# Side-chain recognition at a nanobody interface with a DUF1569 protein

The target is a bacterial protein containing a DUF1569 domain, and the binder is a nanobody (VHH).

Target sequence: MPVHNVFDAEERDALIARIDTLQAETRPRWGKMNAGQMLAHNSLIFEGALNDTYPTMNPVLRWVVSRLIRGAVIGDRPYIKNSRTVPAWVVADPRDFEKEKDRLLGNIARVHELGPSHFEGKHNPTFGRLTAAEWNRVFIKHLDYHLDQFGV

Starting nanobody: QVQLVESGGGLVQAGGSLRLSCAASGFIENILLMRWYRQAPGKEREWVAAIYWHTGYTYYADSVKGRFTISRDNAKNTVYLQMNSLKPEDTAVYYCNVFMFSPGGYFELYWGQGTQVTVSA

Predicted starting complex, target first:
Amino acid sequence: MPVHNVFDAEERDALIARIDTLQAETRPRWGKMNAGQMLAHNSLIFEGALNDTYPTMNPVLRWVVSRLIRGAVIGDRPYIKNSRTVPAWVVADPRDFEKEKDRLLGNIARVHELGPSHFEGKHNPTFGRLTAAEWNRVFIKHLDYHLDQFGV
Amino acid sequence: QVQLVESGGGLVQAGGSLRLSCAASGFIENILLMRWYRQAPGKEREWVAAIYWHTGYTYYADSVKGRFTISRDNAKNTVYLQMNSLKPEDTAVYYCNVFMFSPGGYFELYWGQGTQVTVSA
Repeated sequence: MPVHNVFDAEERDALIARIDTLQAETRPRWGKMNAGQMLAHNSLIFEGALNDTYPTMNPVLRWVVSRLIRGAVIGDRPYIKNSRTVPAWVVADPRDFEKEKDRLLGNIARVHELGPSHFEGKHNPTFGRLTAAEWNRVFIKHLDYHLDQFGV
Repeated sequence: QVQLVESGGGLVQAGGSLRLSCAASGFIENILLMRWYRQAPGKEREWVAAIYWHTGYTYYADSVKGRFTISRDNAKNTVYLQMNSLKPEDTAVYYCNVFMFSPGGYFELYWGQGTQVTVSA
């Protein structure tokens, strides 16, 4: 399955448009998050990279988790439907859907504005130094999975 | 610093048409998209349509596809919503917003005050 390129303006706009069609009451095809929680969940991933803020996690657990998810997150393996979210990125509390939607749109647009040169070689605490293409996979492969989860 | 002014609302019979306008003024640079939302009494605000400034692509909620058309005039920083085949269910306050880049790499969202559309049976 091809991975869209957040650094391309047409693909960014198409991605943002998919998010705009989502409604607060949209039910997921699988999993337990509601639409607002899913949007917040994806913002955590973007904001981790943008602000160099990653959820605190036990270093041993982080190492184990990275070995389990590397192929899915930055490699070519598809995400497995209904897979558990790693504890550091779980969002279970109530969320304001419209605020979370605009938050995520802003994060996507900010990644695009910074461009691939900002991300090339940037250190990821879980996976080490990543290319811009691998960072795109961190952002977009996971987001595409969740948007498909919600039928958009 | 940015103001949005909606206009063109009013009372119309079912099957009729209205054209809404949303003019953006103030410090207007680097618009990403402009959108229309609506809010009926006692209901949540819902997205209606969007136009993306760079690409010109337009998108619509399923409830209005084929009846509503969003367009823009870039020289005036204005978007329009042509609403045809109006139904009583389209009765709402219609809001526009602009999502834009600001200096320093932040994105800003501005809302208009809204314009009332009432569709009589």

The site spans two helical stretches of the target, Asp13 to Thr21 and Glu98 to Glu113, along with the loop residue Gln23. Nanobody numbering is sequential along the chain. All structures and outcomes here are computed, and none is measured in a laboratory. Each mutant is made from, and compared with, the working design, the best so far.

## 1. Y52F

The nanobody's Tyr52, in CDR2, lies against target Asp13, Ile16 and Ala17, and hydrogen-bonds to Asp20 and the Ala17 backbone. With phenylalanine here, predicted binding is improved, and the mutant becomes the working design.

The ring keeps Asp13 and Ile16, while binder Tyr59 takes up hydrogen bonding to Asp20 and binder Thr55 loses its bond to Asp13. The hydroxyl is probably dispensable because a neighbor can satisfy the same carboxylate.

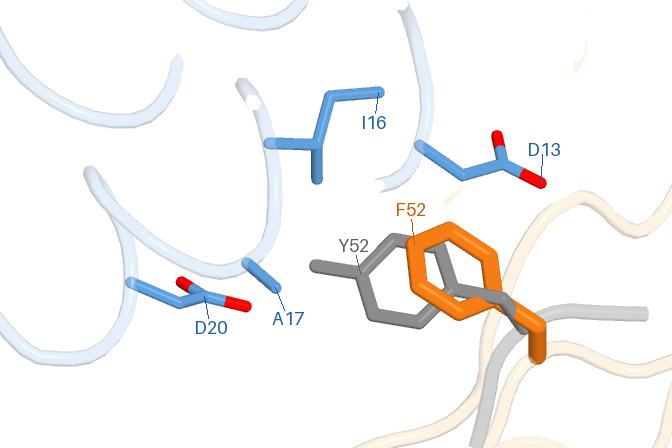
Y52F beside target Asp13, Ile16, Ala17 and Asp20, with the old side chain gray, the new one orange and target residues blue. The close-ups each come from a single predicted structure, whose polar contacts are dashed; the description keeps to bonds found in a majority of the models.

## 2. N30D, S102R and E108D

Binder Asn30 in CDR1, and Ser102 and Glu108 in CDR3, have no lasting contact with the target. The triple mutant ranks better, and all three replacements are carried forward.

The new side chains also stay clear of the target. Contacts do not explain the gain, and no single replacement can be credited.

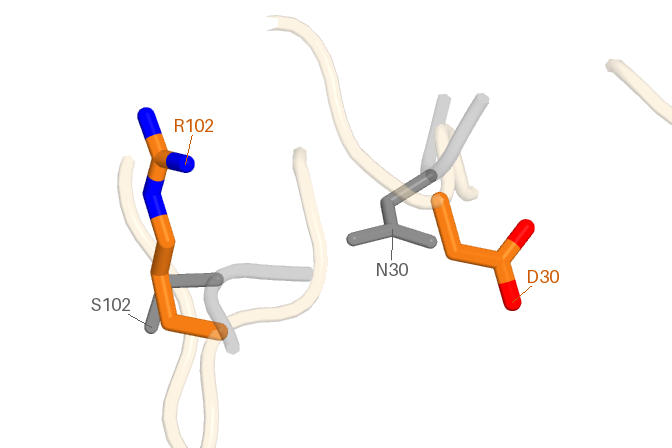
N30D and S102R, with no target residue near enough to be drawn.

## 3. L109V

Binder Leu109, in CDR3, rests against target Asp102. Shortening it to valine is computed to be favorable, and the replacement is kept.

Valine holds the same contact while other residues adjust. Binder Phe107 shifts from target Ala109 to Asp102, binder Phe101 reaches Ala109, and framework Trp47 trades its Asp20 contact for a backbone hydrogen bond with target Gln23. Binder Tyr106 loses a hydrogen bond to Arg110. The smaller side chain may let CDR3 settle more comfortably on the helix.

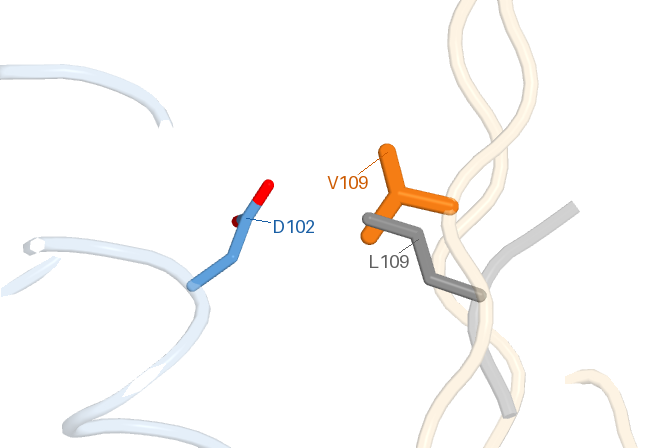
L109V next to target Asp102.

## 4. T55P

Binder Thr55, in CDR2, now only grazes target Asp13. The proline mutant is predicted to bind worse.

Pro55 makes no persistent contact. So little is lost that the cost may lie in loop shape, since proline restricts the backbone and removes an amide hydrogen.

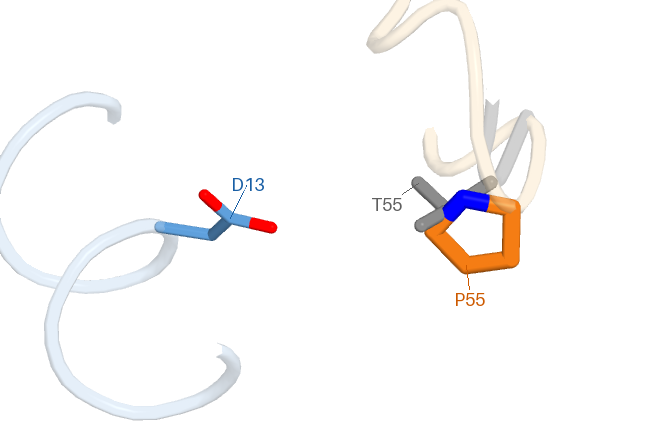
T55P near target Asp13.

## 5. R35E, F52W and F107Y

Binder Arg35, in CDR1, forms salt bridges with target Asp20 and Asp102. Phe52 covers target Asp13 and Ile16, and Phe107 covers Asp102, Arg103 and Gly106. Replacing them together greatly reduces predicted binding.

No reliable bound arrangement emerges. A carboxylate between two aspartates is a plausible cause, as it would turn attraction into repulsion, but the enlarged rings may also contribute.

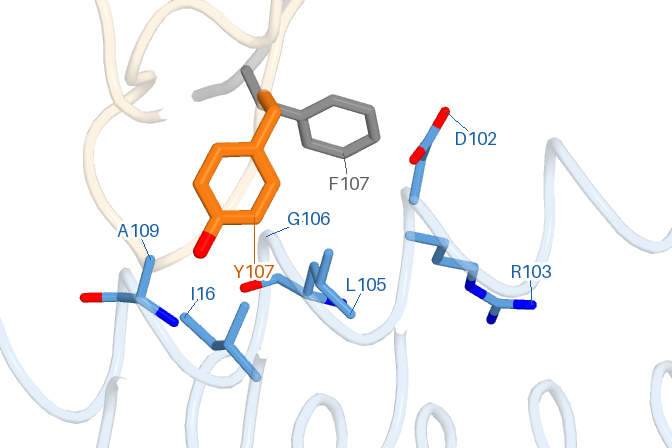
F107Y laid onto the earlier design's pose, with target Ile16, Asp102, Arg103, Leu105, Gly106 and Ala109.

## 6. Y59H, G104W and G105Q

Binder Tyr59, in CDR2, contacts target Ala17 and hydrogen-bonds to Asp20. In CDR3, Gly104 brushes target Arg110, and Gly105 brushes Arg110 and Glu113. The combination is computed to be unfavorable.

His59 preserves the tyrosine's contacts, Gln105 leans on Arg110, and Trp104 finds no regular partner. Lost glycine flexibility or a poorer fit of histidine could be responsible, but the effects cannot be separated.

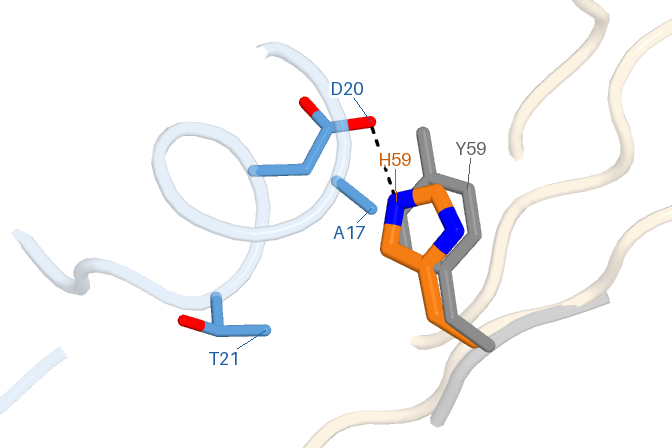
Y59H with target Ala17, Asp20 and Thr21.

## 7. G105E

Here binder Gly105, at the fringe of target Arg110 and Glu113, is replaced alone. Predicted binding is essentially unchanged, and the working design keeps glycine.

The glutamate engages neither residue consistently. This position apparently tolerates a side chain, but a nearby opposite charge does not guarantee a salt bridge.

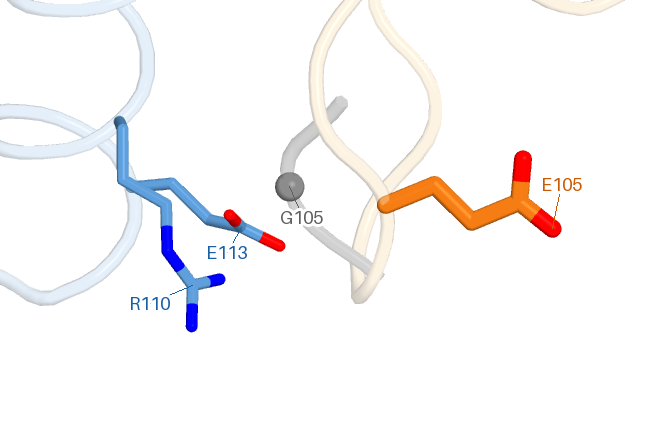
G105E near target Arg110 and Glu113.

## 8. F99L

Binder Phe99, in CDR3, sits against target Asp102 and Leu105. With leucine, the nanobody is predicted to bind much worse.

Leu99 only skims both residues, and binder Phe107 moves from Asp102 to Leu105. Hydrophobicity alone seems insufficient: the reach and broad face of the ring are probably needed to fill this space.

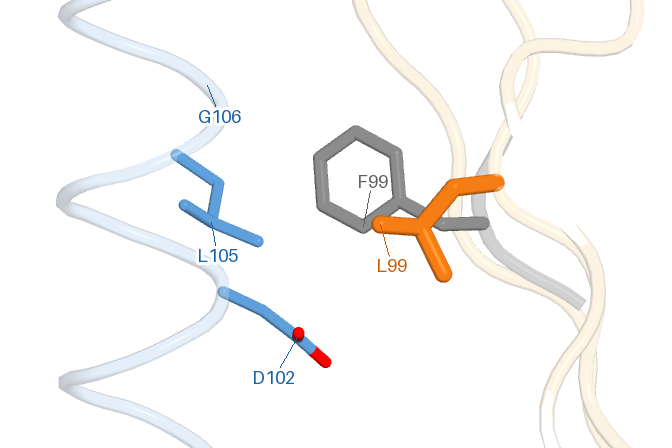
F99L with target Asp102, Leu105 and Gly106.

## 9. F107L

The CDR3 ring of binder Phe107 spans target Asp102, Arg103 and Gly106. The leucine mutant ranks worse.

Leu107 keeps Gly106 and touches Ala109 but leaves Asp102 and Arg103, and binder Val109 also loses Asp102. A new backbone hydrogen bond between binder Gly104 and target Arg110 does not appear to compensate for the reduced coverage around Asp102.

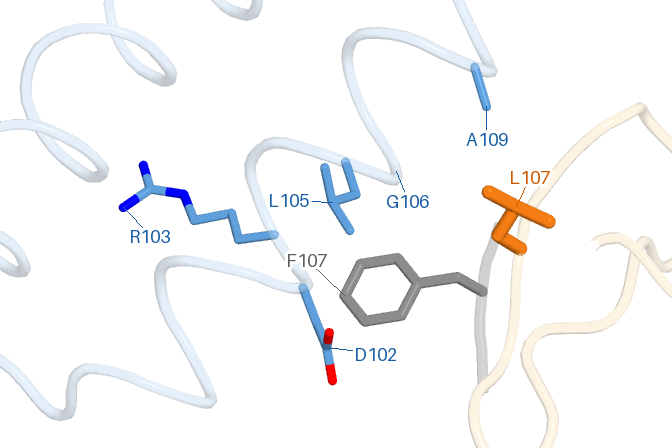
F107L with target Asp102, Arg103, Leu105, Gly106 and Ala109.

## 10. F107I

Isoleucine, branched closer to the backbone, now replaces the same binder ring over target Asp102, Arg103 and Gly106. Predicted binding is reduced.

Like leucine, it contacts Gly106 and Ala109. The shared pattern suggests that these short, branched chains cannot reach Asp102 and Arg103.

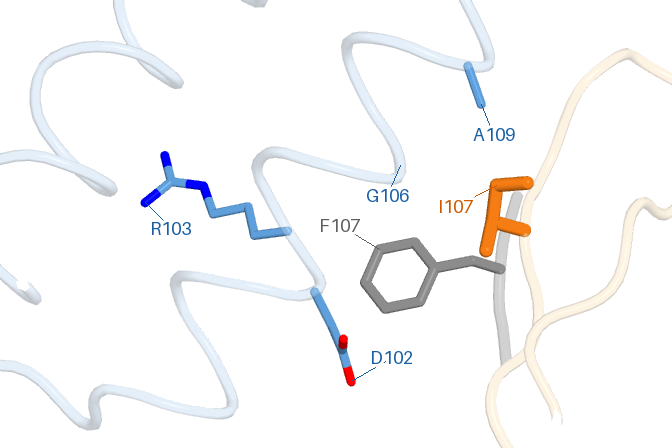
F107I with target Asp102, Arg103, Gly106 and Ala109.

## 11. L32I

Binder Leu32, in CDR1, makes marginal contact with target Ile16. Its isomer is computed to be unfavorable.

Ile32 instead makes an equally faint contact with target Ala109. Such light contacts explain little, and branching near the backbone may disturb CDR1 itself.

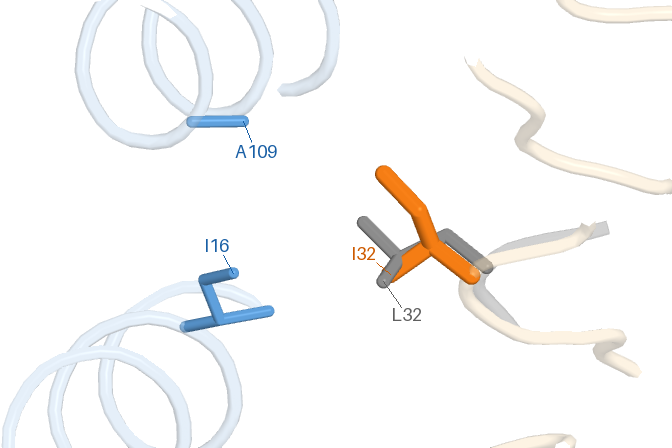
L32I with target Ile16 and Ala109.

## 12. F52D

Binder Phe52 lies over target Asp13 and Ile16. The aspartate mutant ranks far worse.

The complex can no longer be modelled with confidence. The replacement likely both strips nonpolar cover from Ile16 and brings negative charge close to Asp13 and Asp20.

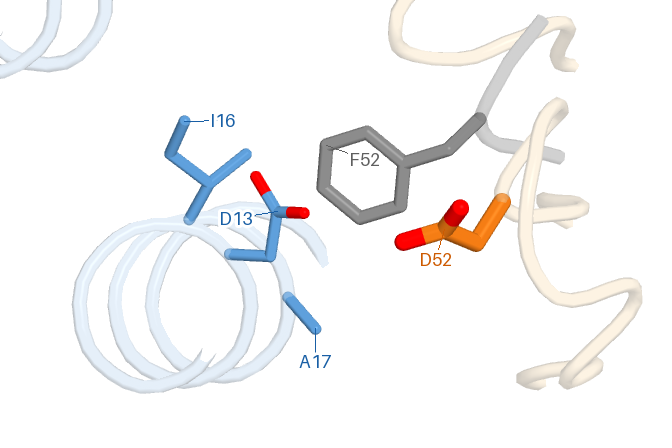
F52D with target Asp13, Ile16 and Ala17.

## 13. L32P

Proline replaces binder Leu32, which sits just within reach of target Ile16. This mutant is predicted to bind worse.

Pro32 has no stable target contact, although binder Trp47 regains Asp20. Both proline and isoleucine restrict the backbone more than leucine does, so CDR1 conformation is a possible common cause.

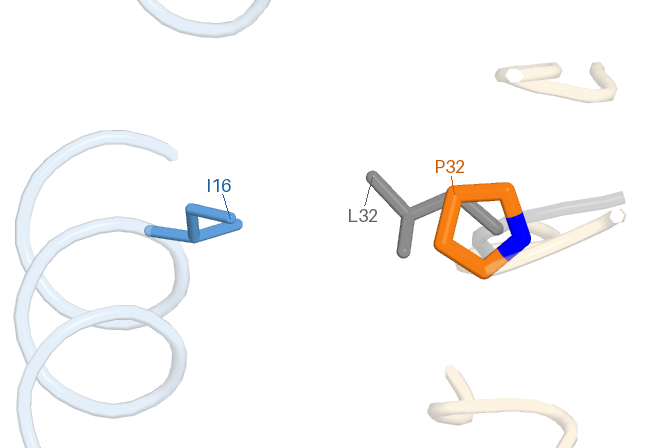
L32P near target Ile16.

## 14. F52A, G104A and F107Y

Binder Phe52 contacts target Asp13 and Ile16, Gly104 grazes Arg110, and Phe107 lies on Asp102, Arg103 and Gly106. With all three replaced, predicted binding is reduced.

Ala52 retains only a trace of the Asp13 contact, and Ala104 brushes Glu113. Tyr107 keeps the ring's contacts and adds a hydrogen bond to the Arg103 backbone. Binder Leu33 now meets target Ile16 and Asp20, but Tyr59 loses Asp20 and Trp47 loses Gln23. Removal of the ring at 52 may drive this rearrangement, although the mutant does not isolate it.

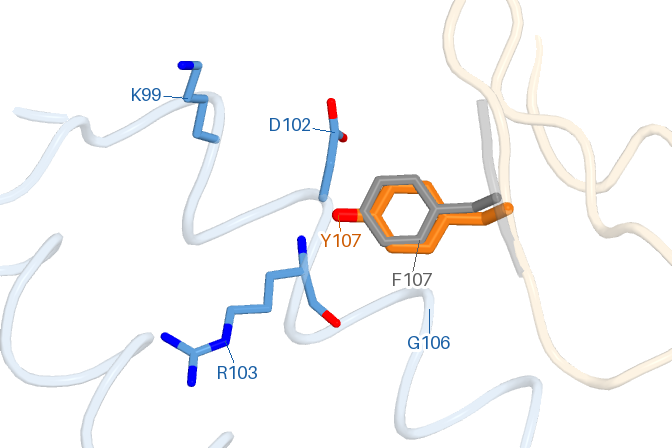
F107Y with target Lys99, Asp102, Arg103 and Gly106.

## 15. R35F

Binder Arg35 links target Asp20 and Asp102, one from each helix, through salt bridges. Phenylalanine here is computed to be strongly unfavorable.

No dependable binding geometry remains. A neutral ring cannot pair with the carboxylates, so arginine probably anchors the interface. This also supports suspicion of R35E in mutant 5.

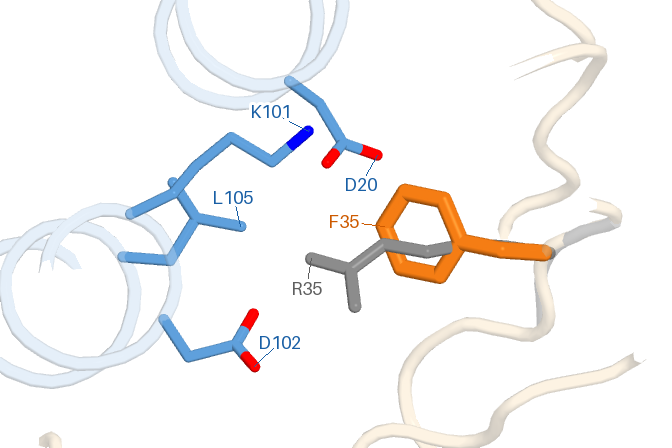
R35F laid onto the earlier design's pose, with target Asp20, Lys101, Asp102 and Leu105.

## 16. F107K

Lysine replaces binder Phe107 over target Asp102, Arg103 and Gly106. The mutant ranks about level with the working design, which retains phenylalanine.

Lys107 contacts only Asp102, and binder Gly104 gains a backbone hydrogen bond with target Glu113. Unlike leucine and isoleucine, lysine still reaches Asp102, suggesting that this contact matters more than aromaticity. Its charge may help, though no salt bridge is seen.

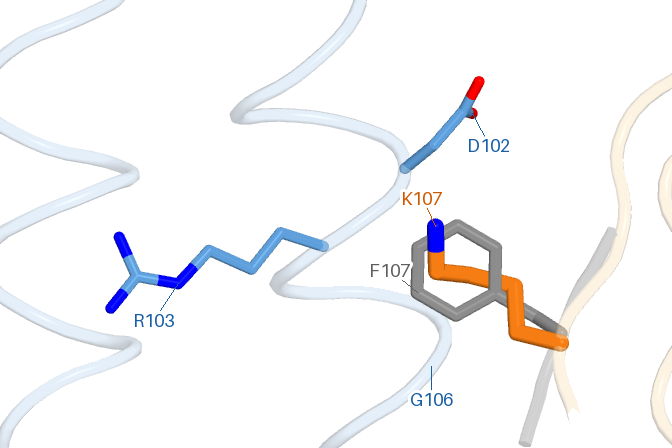
F107K with target Asp102, Arg103 and Gly106.

## The resulting design

The best design is mutant 3, carrying Y52F, N30D, S102R, E108D and L109V. It ranks far better than the starting nanobody, and its predicted interface is of moderate confidence.

Final nanobody: QVQLVESGGGLVQAGGSLRLSCAASGFIEDILLMRWYRQAPGKEREWVAAIFWHTGYTYYADSVKGRFTISRDNAKNTVYLQMNSLKPEDTAVYYCNVFMFRPGGYFDVYWGQGTQVTVSA

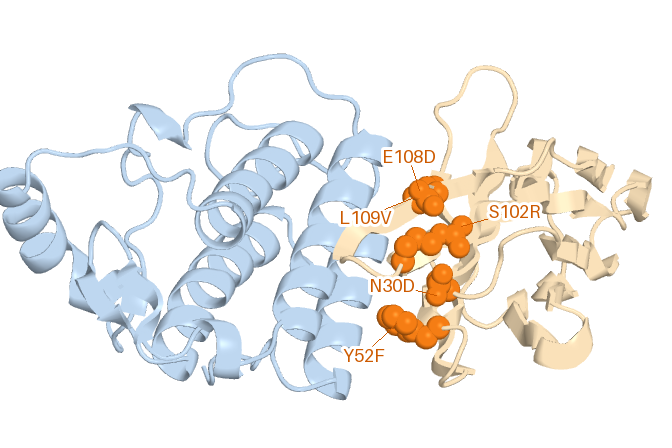
The final complex, with the target pale blue, the nanobody pale orange and side chains that differ from the start as orange spheres.

## What the target asks of a binder

The predictions favor arginine at binder position 35 to join target Asp20 and Asp102, flanked by phenylalanine at 52 over Ile16 and at 99 over Leu105. Binder position 107 appears to need a side chain that reaches Asp102, such as phenylalanine or lysine, and valine is preferred to leucine at 109.

Supporting contacts, not tested by single replacements, come from binder Tyr59 at target Asp20, Tyr37 at Glu98 and Lys101, Trp47 at Thr21 and Gln23, and Phe101 along Ala109, Arg110 and Glu113.

The predictions disfavor removing the positive charge at binder position 35, placing an acid at 52, using short branched chains at 99 or 107, and introducing proline at 55 or proline or isoleucine at 32.